Shaping an antibody against PemK

The antibody Fv studied here covers a patch of the Hyphomicrobiales growth inhibitor PemK built from strands, loops and a short piece of helix. No binding has been measured: every structure and outcome below is a computed prediction.

Target: MKRGDVVIVAAQGEHGKPRPALVVQNDLIDDVDTTLVCLITTSTEISAAFRLAVAPNASNGLVDHSHVMLDKTTMVLRRKCRAVVGRLSDAQMADVDLRLAFVLGLGG

Starting antibody: VH: QVQLVQSGAEVKKPGSSVKVSCKASGGDEYSRNFSWVRQAPGQGLEYLGYIFPVYDKTRYNQKFKGRVTITADKSTSTAYMELSSLRSEDTAVYYCARIVFDRKTYETFFYWGQGTMVTVSS VL: DVVMTQSPLSLPVTLGQPASISCRSSQSLFLNDGDTYLYWFQQRPGQSPRRLIYKASNRDSGVPDRFSGSGSGTDFTLKISRVEAEDVGVYYCMQGVNAIFTFGQGTKLEIK

Modelled complex:
Amino acid sequence: MKRGDVVIVAAQGEHGKPRPALVVQNDLIDDVDTTLVCLITTSTEISAAFRLAVAPNASNGLVDHSHVMLDKTTMVLRRKCRAVVGRLSDAQMADVDLRLAFVLGLGG
Amino acid sequence: QVQLVQSGAEVKKPGSSVKVSCKASGGDEYSRNFSWVRQAPGQGLEYLGYIFPVYDKTRYNQKFKGRVTITADKSTSTAYMELSSLRSEDTAVYYCARIVFDRKTYETFFYWGQGTMVTVSS
Amino acid sequence: DVVMTQSPLSLPVTLGQPASISCRSSQSLFLNDGDTYLYWFQQRPGQSPRRLIYKASNRDSGVPDRFSGSGSGTDFTLKISRVEAEDVGVYYCMQGVNAIFTFGQGTKLEIK
Repeated sequence: MKRGDVVIVAAQGEHGKPRPALVVQNDLIDDVDTTLVCLITTSTEISAAFRLAVAPNASNGLVDHSHVMLDKTTMVLRRKCRAVVGRLSDAQMADVDLRLAFVLGLGG
Repeated sequence: QVQLVQSGAEVKKPGSSVKVSCKASGGDEYSRNFSWVRQAPGQGLEYLGYIFPVYDKTRYNQKFKGRVTITADKSTSTAYMELSSLRSEDTAVYYCARIVFDRKTYETFFYWGQGTMVTVSS
Repeated sequence: DVVMTQSPLSLPVTLGQPASISCRSSQSLFLNDGDTYLYWFQQRPGQSPRRLIYKASNRDSGVPDRFSGSGSGTDFTLKISRVEAEDVGVYYCMQGVNAIFTFGQGTKLEIK
């Protein structure tokens, strides 16, 4: 499981449904039970700067038009990442990097 | 290495149903979708639909919606395709296939079962 | 639906000569992620299909270098630089820009 992977995460709680998420944790941080992800939603809410639109394709393993919620980074247990279904492209991950830096206030 | 083993050939009468199984072995942390494709004699490949068990989602080609049902049993790594209201034009070889993302190479691989001949005749 | 159209549908070729197969899609297969989602499959007689080319121009592992894919947008070509006897079969292009993939009609390559 590496940065840029699209994974299926069991939601927290007894009634949680599997959800896609984007792994955003630095690959050099590999000696912990957790990883950082951005959840992926099919919601069409207006949220331009903090969300990356992703169309489903053979590489990313998504099944619906989706948005990566870069304003909602969360920690999940690695064992709760049930499958790696695909990955985003390098170009998309460069866009993710810029948006995360903005959301986190990095670089002023 | 992923292997897909399908159930044996079937002969069916018009109006009946057929259920084809596909058991996967090998691979474990990969995406575990099952796709179904058919090929009528002398014809090209036709995509029926897929199931992504890890998502609990199925999707069908609209041409077959209402007649095809795709299910999976996660405990046995087996997918099923059921086609109802069979007609002579449903005579085809039915393939299961898996689209697997390899985490090491970042490549998507297509693995195919051996095919299951379904013959619909009176 | 994305319609995939192949030509020719029948392609007799002399051993050792080049072959070229065209595929056209009804809409662009180039997505905003920077990739082109066009795939080529080979089906040898009596066998299951095998992927040859992914994302328009990349050869799959174990595919001979005499196979090459090219094209962009809506127009794509599969080339075989020198046809060998083992290349007999049907070749399909496939689009991967949505969750339900569609195929071209197929091109039957035969040795004449």

HC and LC mark the antibody's heavy and light chains, each numbered sequentially. Every step mutates the current lead, initially the starting antibody.

Step 1. HC Y55T, HC F101S and LC L31N replace bulky loop side chains with small polar ones. The starting antibody has no reliable placement on PemK, so their original contacts are unknown. Put simply, the trio is predicted to make it stick less tightly. The variant cannot be placed either, leaving no contacts to explain why, and is dropped.

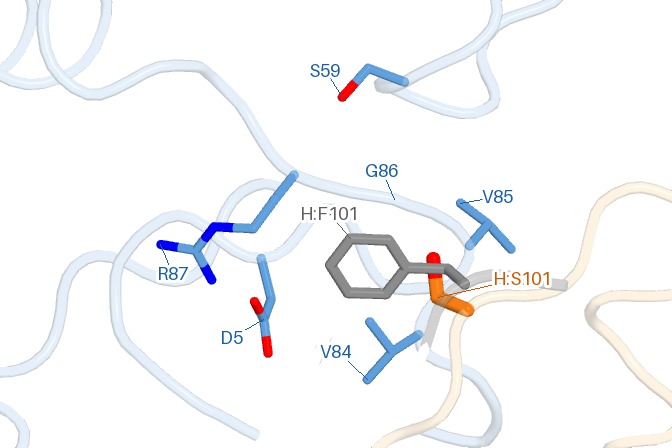
HC F101S near target V84, V85 and R87, with the old side chain gray, the new one orange and target residues blue. Throughout, dashed lines are the polar contacts of just the one model drawn; the discussion ignores those that don't recur across predictions.

Step 2. HC S31I adds a branched hydrocarbon to CDR-H1, and HC F52K trades a CDR-H2 ring for a positive charge. Neither original residue has known partners. We flag this pair as probably looser than the current lead in the model. The pose stays uncertain, as does the cause, and the starting antibody remains.

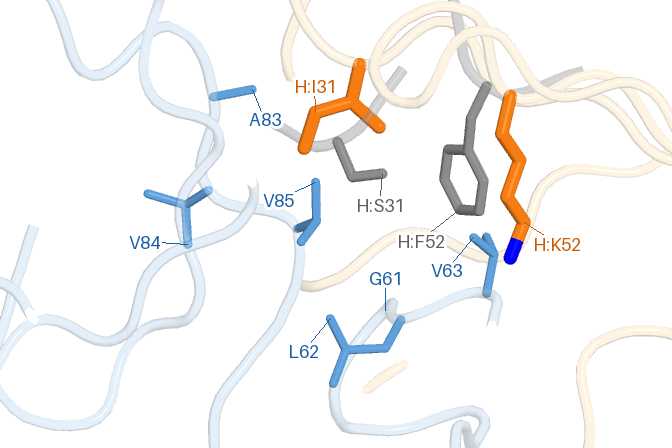
HC F52K and S31I near target V63, V84 and V85.

Step 3. HC V54I, HC T108P and LC A99T alter CDR-H2, CDR-H3 and CDR-L3, again with no known contacts. The predicted binding verdict: greatly improved. A definite pose emerges, with HC I54 against target I8, HC P108 against target A58 and LC T99 against target P56. The larger side chains may fill gaps while proline stiffens its loop, but none can be credited alone. All three carry forward.

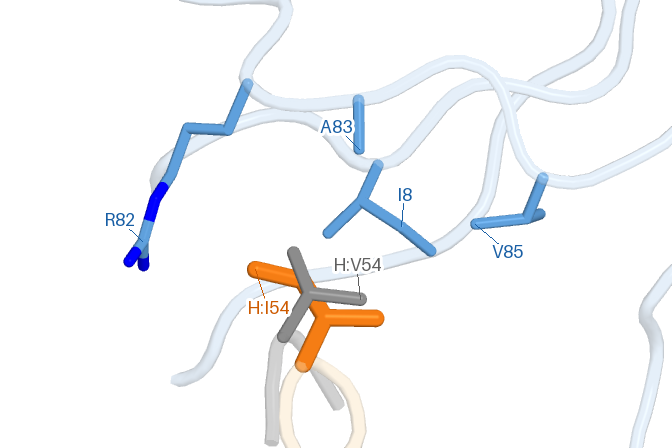
HC V54I beside target I8, R82 and V85.

Step 4. HC F52K removes a ring resting on target V63 and V85, while HC Y106L removes a CDR-H3 ring lying against target R87. Our calculations indicate that the pair strongly disfavors complex formation. The antibody loses its defined placement, plausibly because burying lysine between valines is costly, though leucine may also suit arginine less well than a flat ring does. Neither is kept.

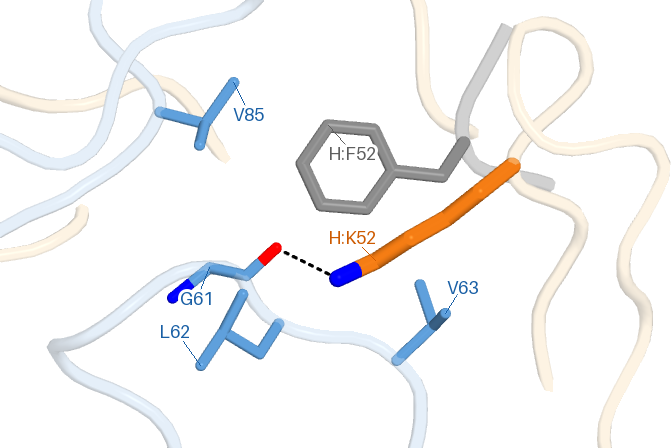
HC F52K beside target V63 and V85.

Step 5. HC R59K changes a CDR-H2 arginine salt-bridged to target D64, and LC F101W enlarges a CDR-L3 ring touching target A58. With both present, the antibody's hold is expected to loosen sharply. No dependable pose remains, and the lead stands. Even conservative swaps change geometry: lysine lacks arginine's forked hydrogen-bonding group, and tryptophan may crowd the alanine.

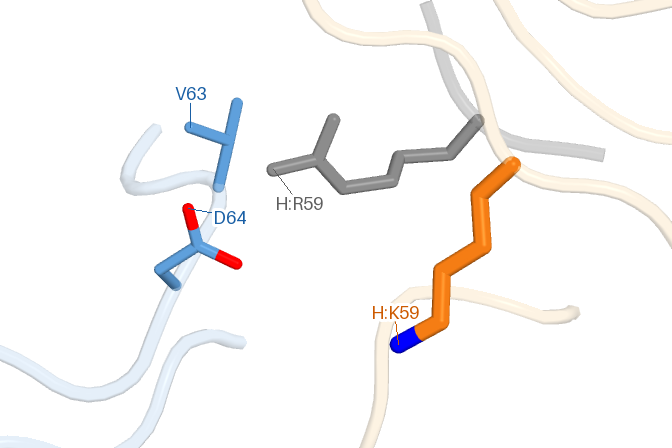
HC R59K beside target V63 and D64.

Step 6. HC R32Y, F52Y and P108I come together. HC R32, in CDR-H1, hydrogen-bonds to the backbone of target A58 and V85; HC F52 covers target V63 and V85; HC P108 meets target A58. It would seem that these mutations leave predicted affinity lower. HC Y32 finds no lasting partner, HC Y52 keeps only target V63, and HC I108 still meets target A58. The losses probably outweigh a new hydrogen bond from LC D33 to target N57. The set is discarded.

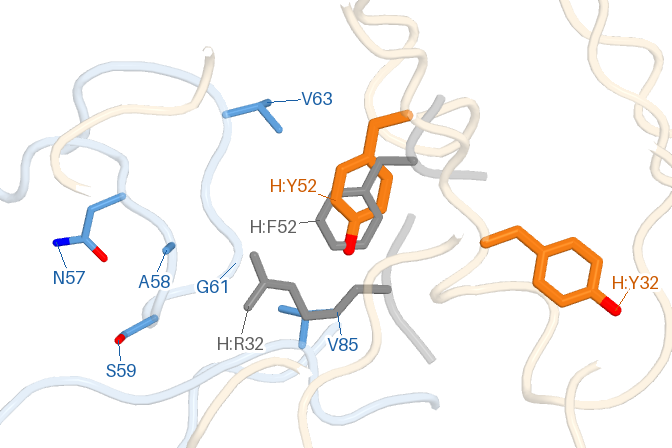
HC F52Y and R32Y near target A58, V63 and V85.

Step 7. HC Y30I replaces a CDR-H1 tyrosine lying on target V84, and LC Y37L replaces a CDR-L1 tyrosine that touches and hydrogen-bonds to target N57. In short, the modelled antibody sticks far less tightly. Its position becomes uncertain, perhaps because aliphatic side chains supply neither a broad ring nor a hydroxyl. Both tyrosines stay.

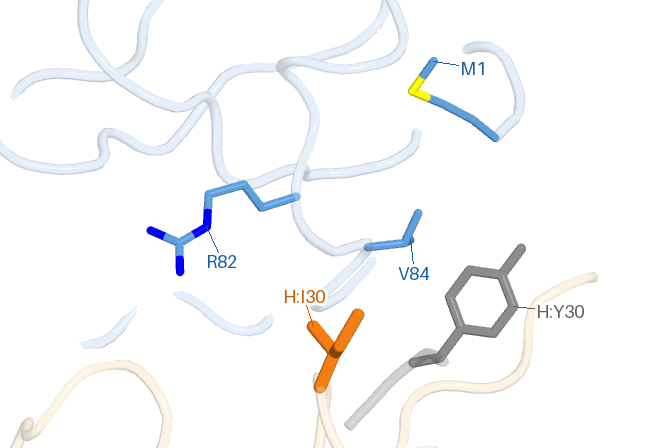
HC Y30I, overlaid on the earlier pose, near target M1, R82 and V84.

Step 8. HC T58D changes a CDR-H2 residue without a regular target partner, and LC G34K changes a CDR-L1 glycine that grazes target A91. The prediction flags this pair as probably tighter than the current lead. LC K34 now rests on target A91, while HC D58 remains unengaged. HC Y106 gains target V84, and HC F101 loses target R87. Lysine's long stem may add useful packing against the helix, although its effect is not isolated. Both join the lead.

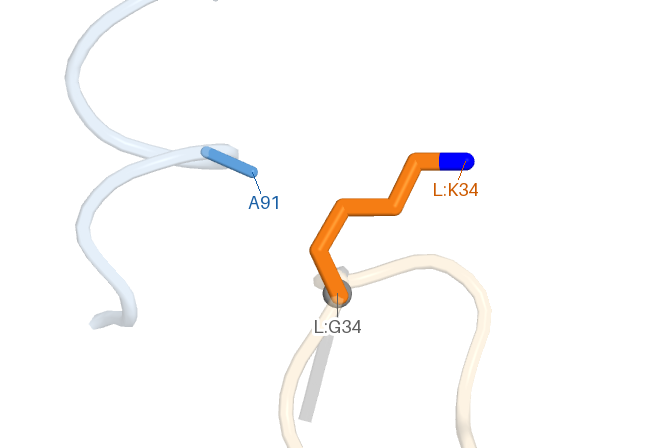
LC G34K beside target A91.

Step 9. HC F52K, at the ring covering target V63 and V85, is paired with LC N98T, at a CDR-L3 residue skimming target P56, N57 and A58. The computed verdict on binding: much worse. No clear pose survives, and the pair is rejected. Every variant carrying HC F52K so far has lost ground, suggesting that the valines tolerate charge poorly, though it always has a companion mutation.

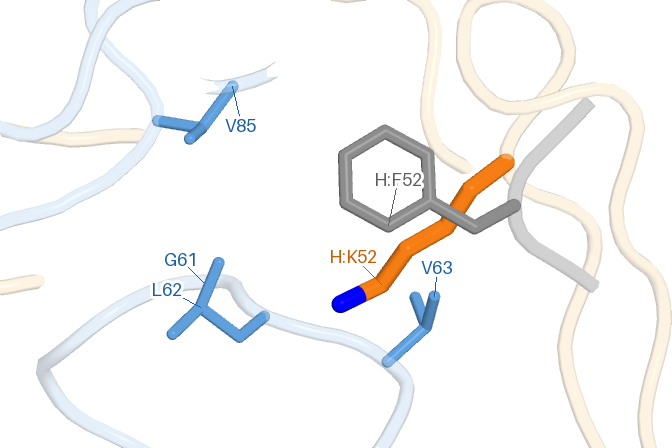
HC F52K near target G61, V63 and V85.

Step 10. HC R103W replaces a CDR-H3 arginine with no persistent contact, and LC F101M replaces the ring on target A58. Our calculations indicate that these changes disfavor the complex. HC W103 finds no stable partner, while LC M101 still reaches target A58. HC F101 regains target R87, but HC Y106, LC Y39 and LC T99 lose target V84, A58 and N57, respectively. Flexible methionine may support neighboring residues less well than a ring. The lead is unchanged.

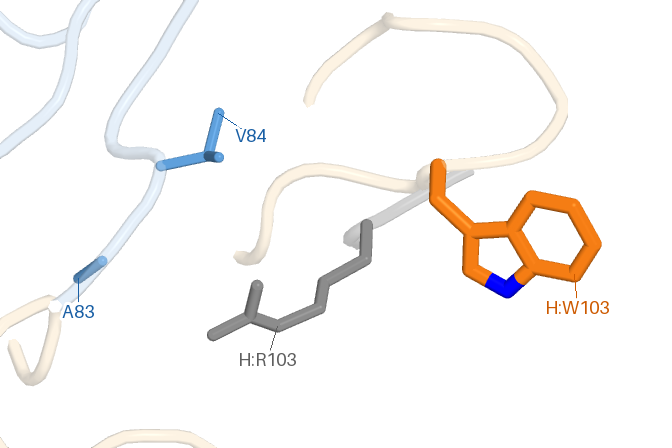
HC R103W near target A83 and V84.

Step 11. HC D28G, HC Y106L and LC Y37L are combined. HC D28, in CDR-H1, brushes target R82; HC Y106 spans target V84, G86 and R87; LC Y37 hydrogen-bonds to target N57. Provided all three are present, the predicted hold loosens greatly. The pose becomes unreliable, and none is retained. Both tyrosine mutations featured in earlier large losses, making them suspects, though glycine could also slacken its loop.

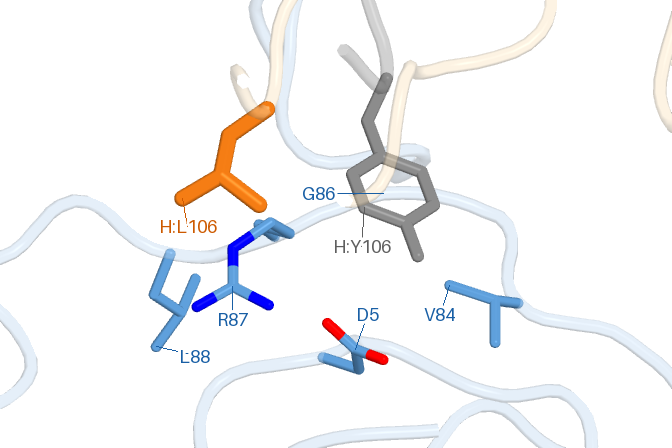
HC Y106L, overlaid on the earlier pose, near target V84, G86 and R87.

Step 12. HC Y55M, I99V and E107D alter CDR-H2 and CDR-H3. HC Y55 touches target I8, P20 and V63 and hydrogen-bonds to the target G61 backbone; HC I99 grazes target A58; HC E107 hydrogen-bonds to target S59. The trio would seem to leave computed affinity higher. HC M55 settles against target I8, P18 and P20, HC D107 keeps the serine bond, and HC V99 has no lasting contact. HC R32 gains backbone bonds to target A58 and V85, while HC Y106 loses target V84 and LC T99 loses target N57. Methionine may fit this nonpolar patch better, but the credit belongs to the set, which carries forward.

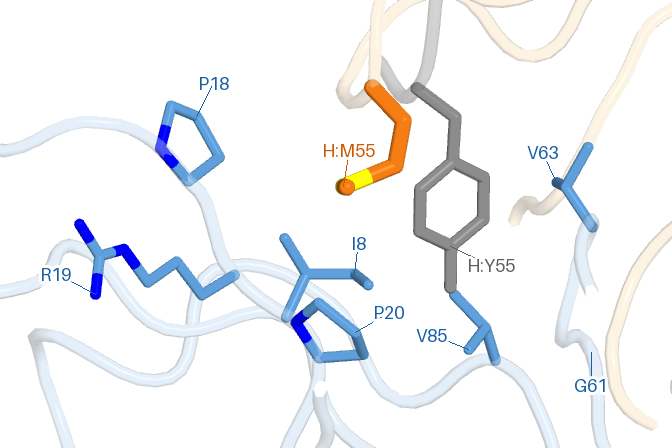
HC Y55M beside target I8, P18 and P20.

Step 13. HC Y30S and Y106L remove the rings on target V84 and R87, respectively. Put simply, the antibody is predicted to stick much less tightly. It can no longer be placed with confidence, suggesting that this target strand needs aromatic cover at one or both positions. The lead stands.

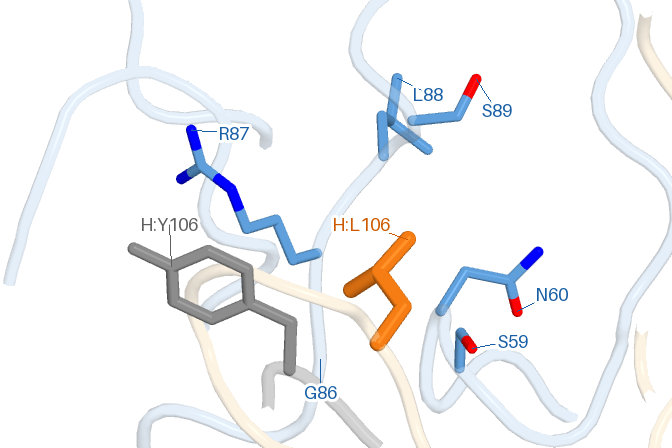
HC Y106L, overlaid on the earlier pose, near target G86, R87 and L88.

Step 14. HC Y30S accompanies HC F109V in CDR-H3 and LC V97L in CDR-L3. HC Y30 rests on target V84, HC F109 has no consistent partner, and LC V97 just reaches target P56 and N57. We flag the modelled variant as probably far looser than the current lead. It lacks a trustworthy pose and is dropped. Uncovering target V84 may be responsible, as may altered packing within the antibody.

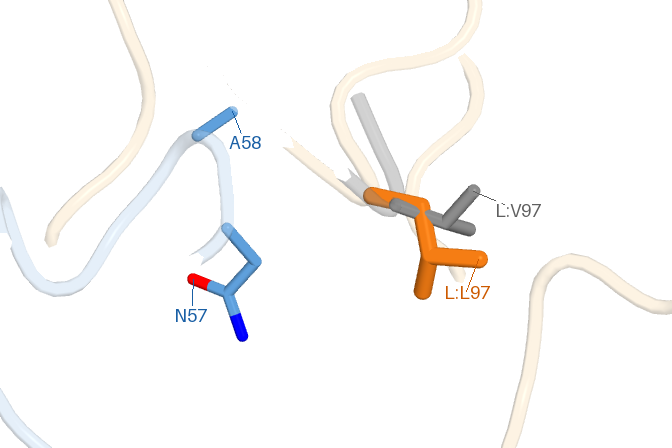
LC V97L, overlaid on the earlier pose, near target N57 and A58.

Step 15. The mutations are HC E29V, HC I54M and LC Y37S. HC E29, in CDR-H1, pairs backbone to backbone with target V84; HC I54 touches target I8 and R82; LC Y37 hydrogen-bonds to target N57 and leans on target S59. The predicted binding verdict: greatly worsened. Both HC replacements preserve their contacts, but LC S37 merely brushes target A58, and LC D33 lets go of target S89 and Q92. New packing of LC L31 on target N57 and LC T99 on target V63 apparently cannot compensate. The missing tyrosine is the likeliest cause, and the set is rejected.

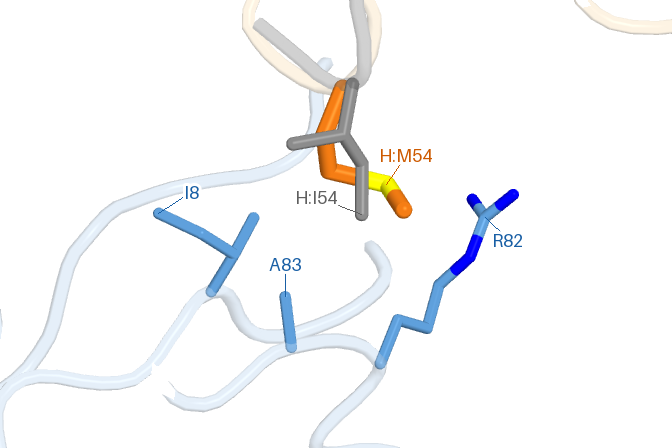
HC I54M beside target I8, R82 and A83.

The best design is the lead from step 12, carrying HC V54I, Y55M, T58D, I99V, E107D and T108P with LC G34K and A99T. It is predicted to bind far better than the start, with moderate confidence in its interface.

Final antibody: VH: QVQLVQSGAEVKKPGSSVKVSCKASGGDEYSRNFSWVRQAPGQGLEYLGYIFPIMDKDRYNQKFKGRVTITADKSTSTAYMELSSLRSEDTAVYYCARVVFDRKTYDPFFYWGQGTMVTVSS VL: DVVMTQSPLSLPVTLGQPASISCRSSQSLFLNDKDTYLYWFQQRPGQSPRRLIYKASNRDSGVPDRFSGSGSGTDFTLKISRVEAEDVGVYYCMQGVNTIFTFGQGTKLEIK

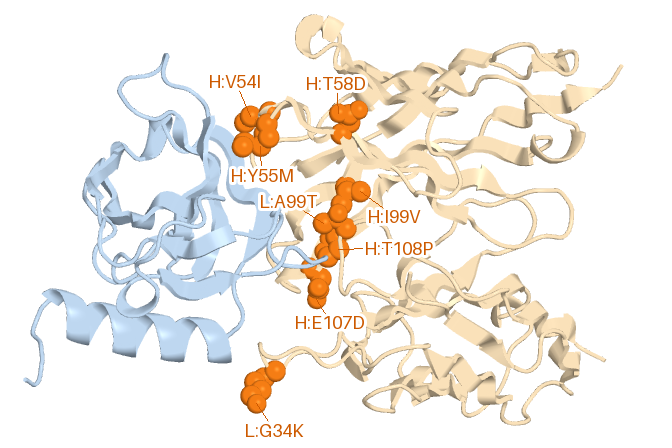
The whole final complex, with PemK pale blue, the antibody pale orange and side chains that differ from the start as orange spheres.

What does PemK want from a binder? The predictions favor nonpolar cover for its hydrophobic surface: HC F52 on target V63 and V85, and HC I54 and M55 around target I8. They also favor rings along target V84 to R87, supplied by HC Y30, F101 and Y106.

At the target loop from P56 to S59, they favor close packing from HC P108, LC T99 and LC F101, with hydrogen bonds from LC Y37 and HC D107. Arginines suit HC 32, facing the target backbone, and HC 59, facing target D64, while LC K34 extends the interface to target A91.

Because mutations always come in groups, these preferences remain inferences. The predictions argue against a positive charge at HC 52, against replacing those arginines or LC F101, and against trading the tyrosines at HC 30, HC 106 and LC 37 for smaller side chains.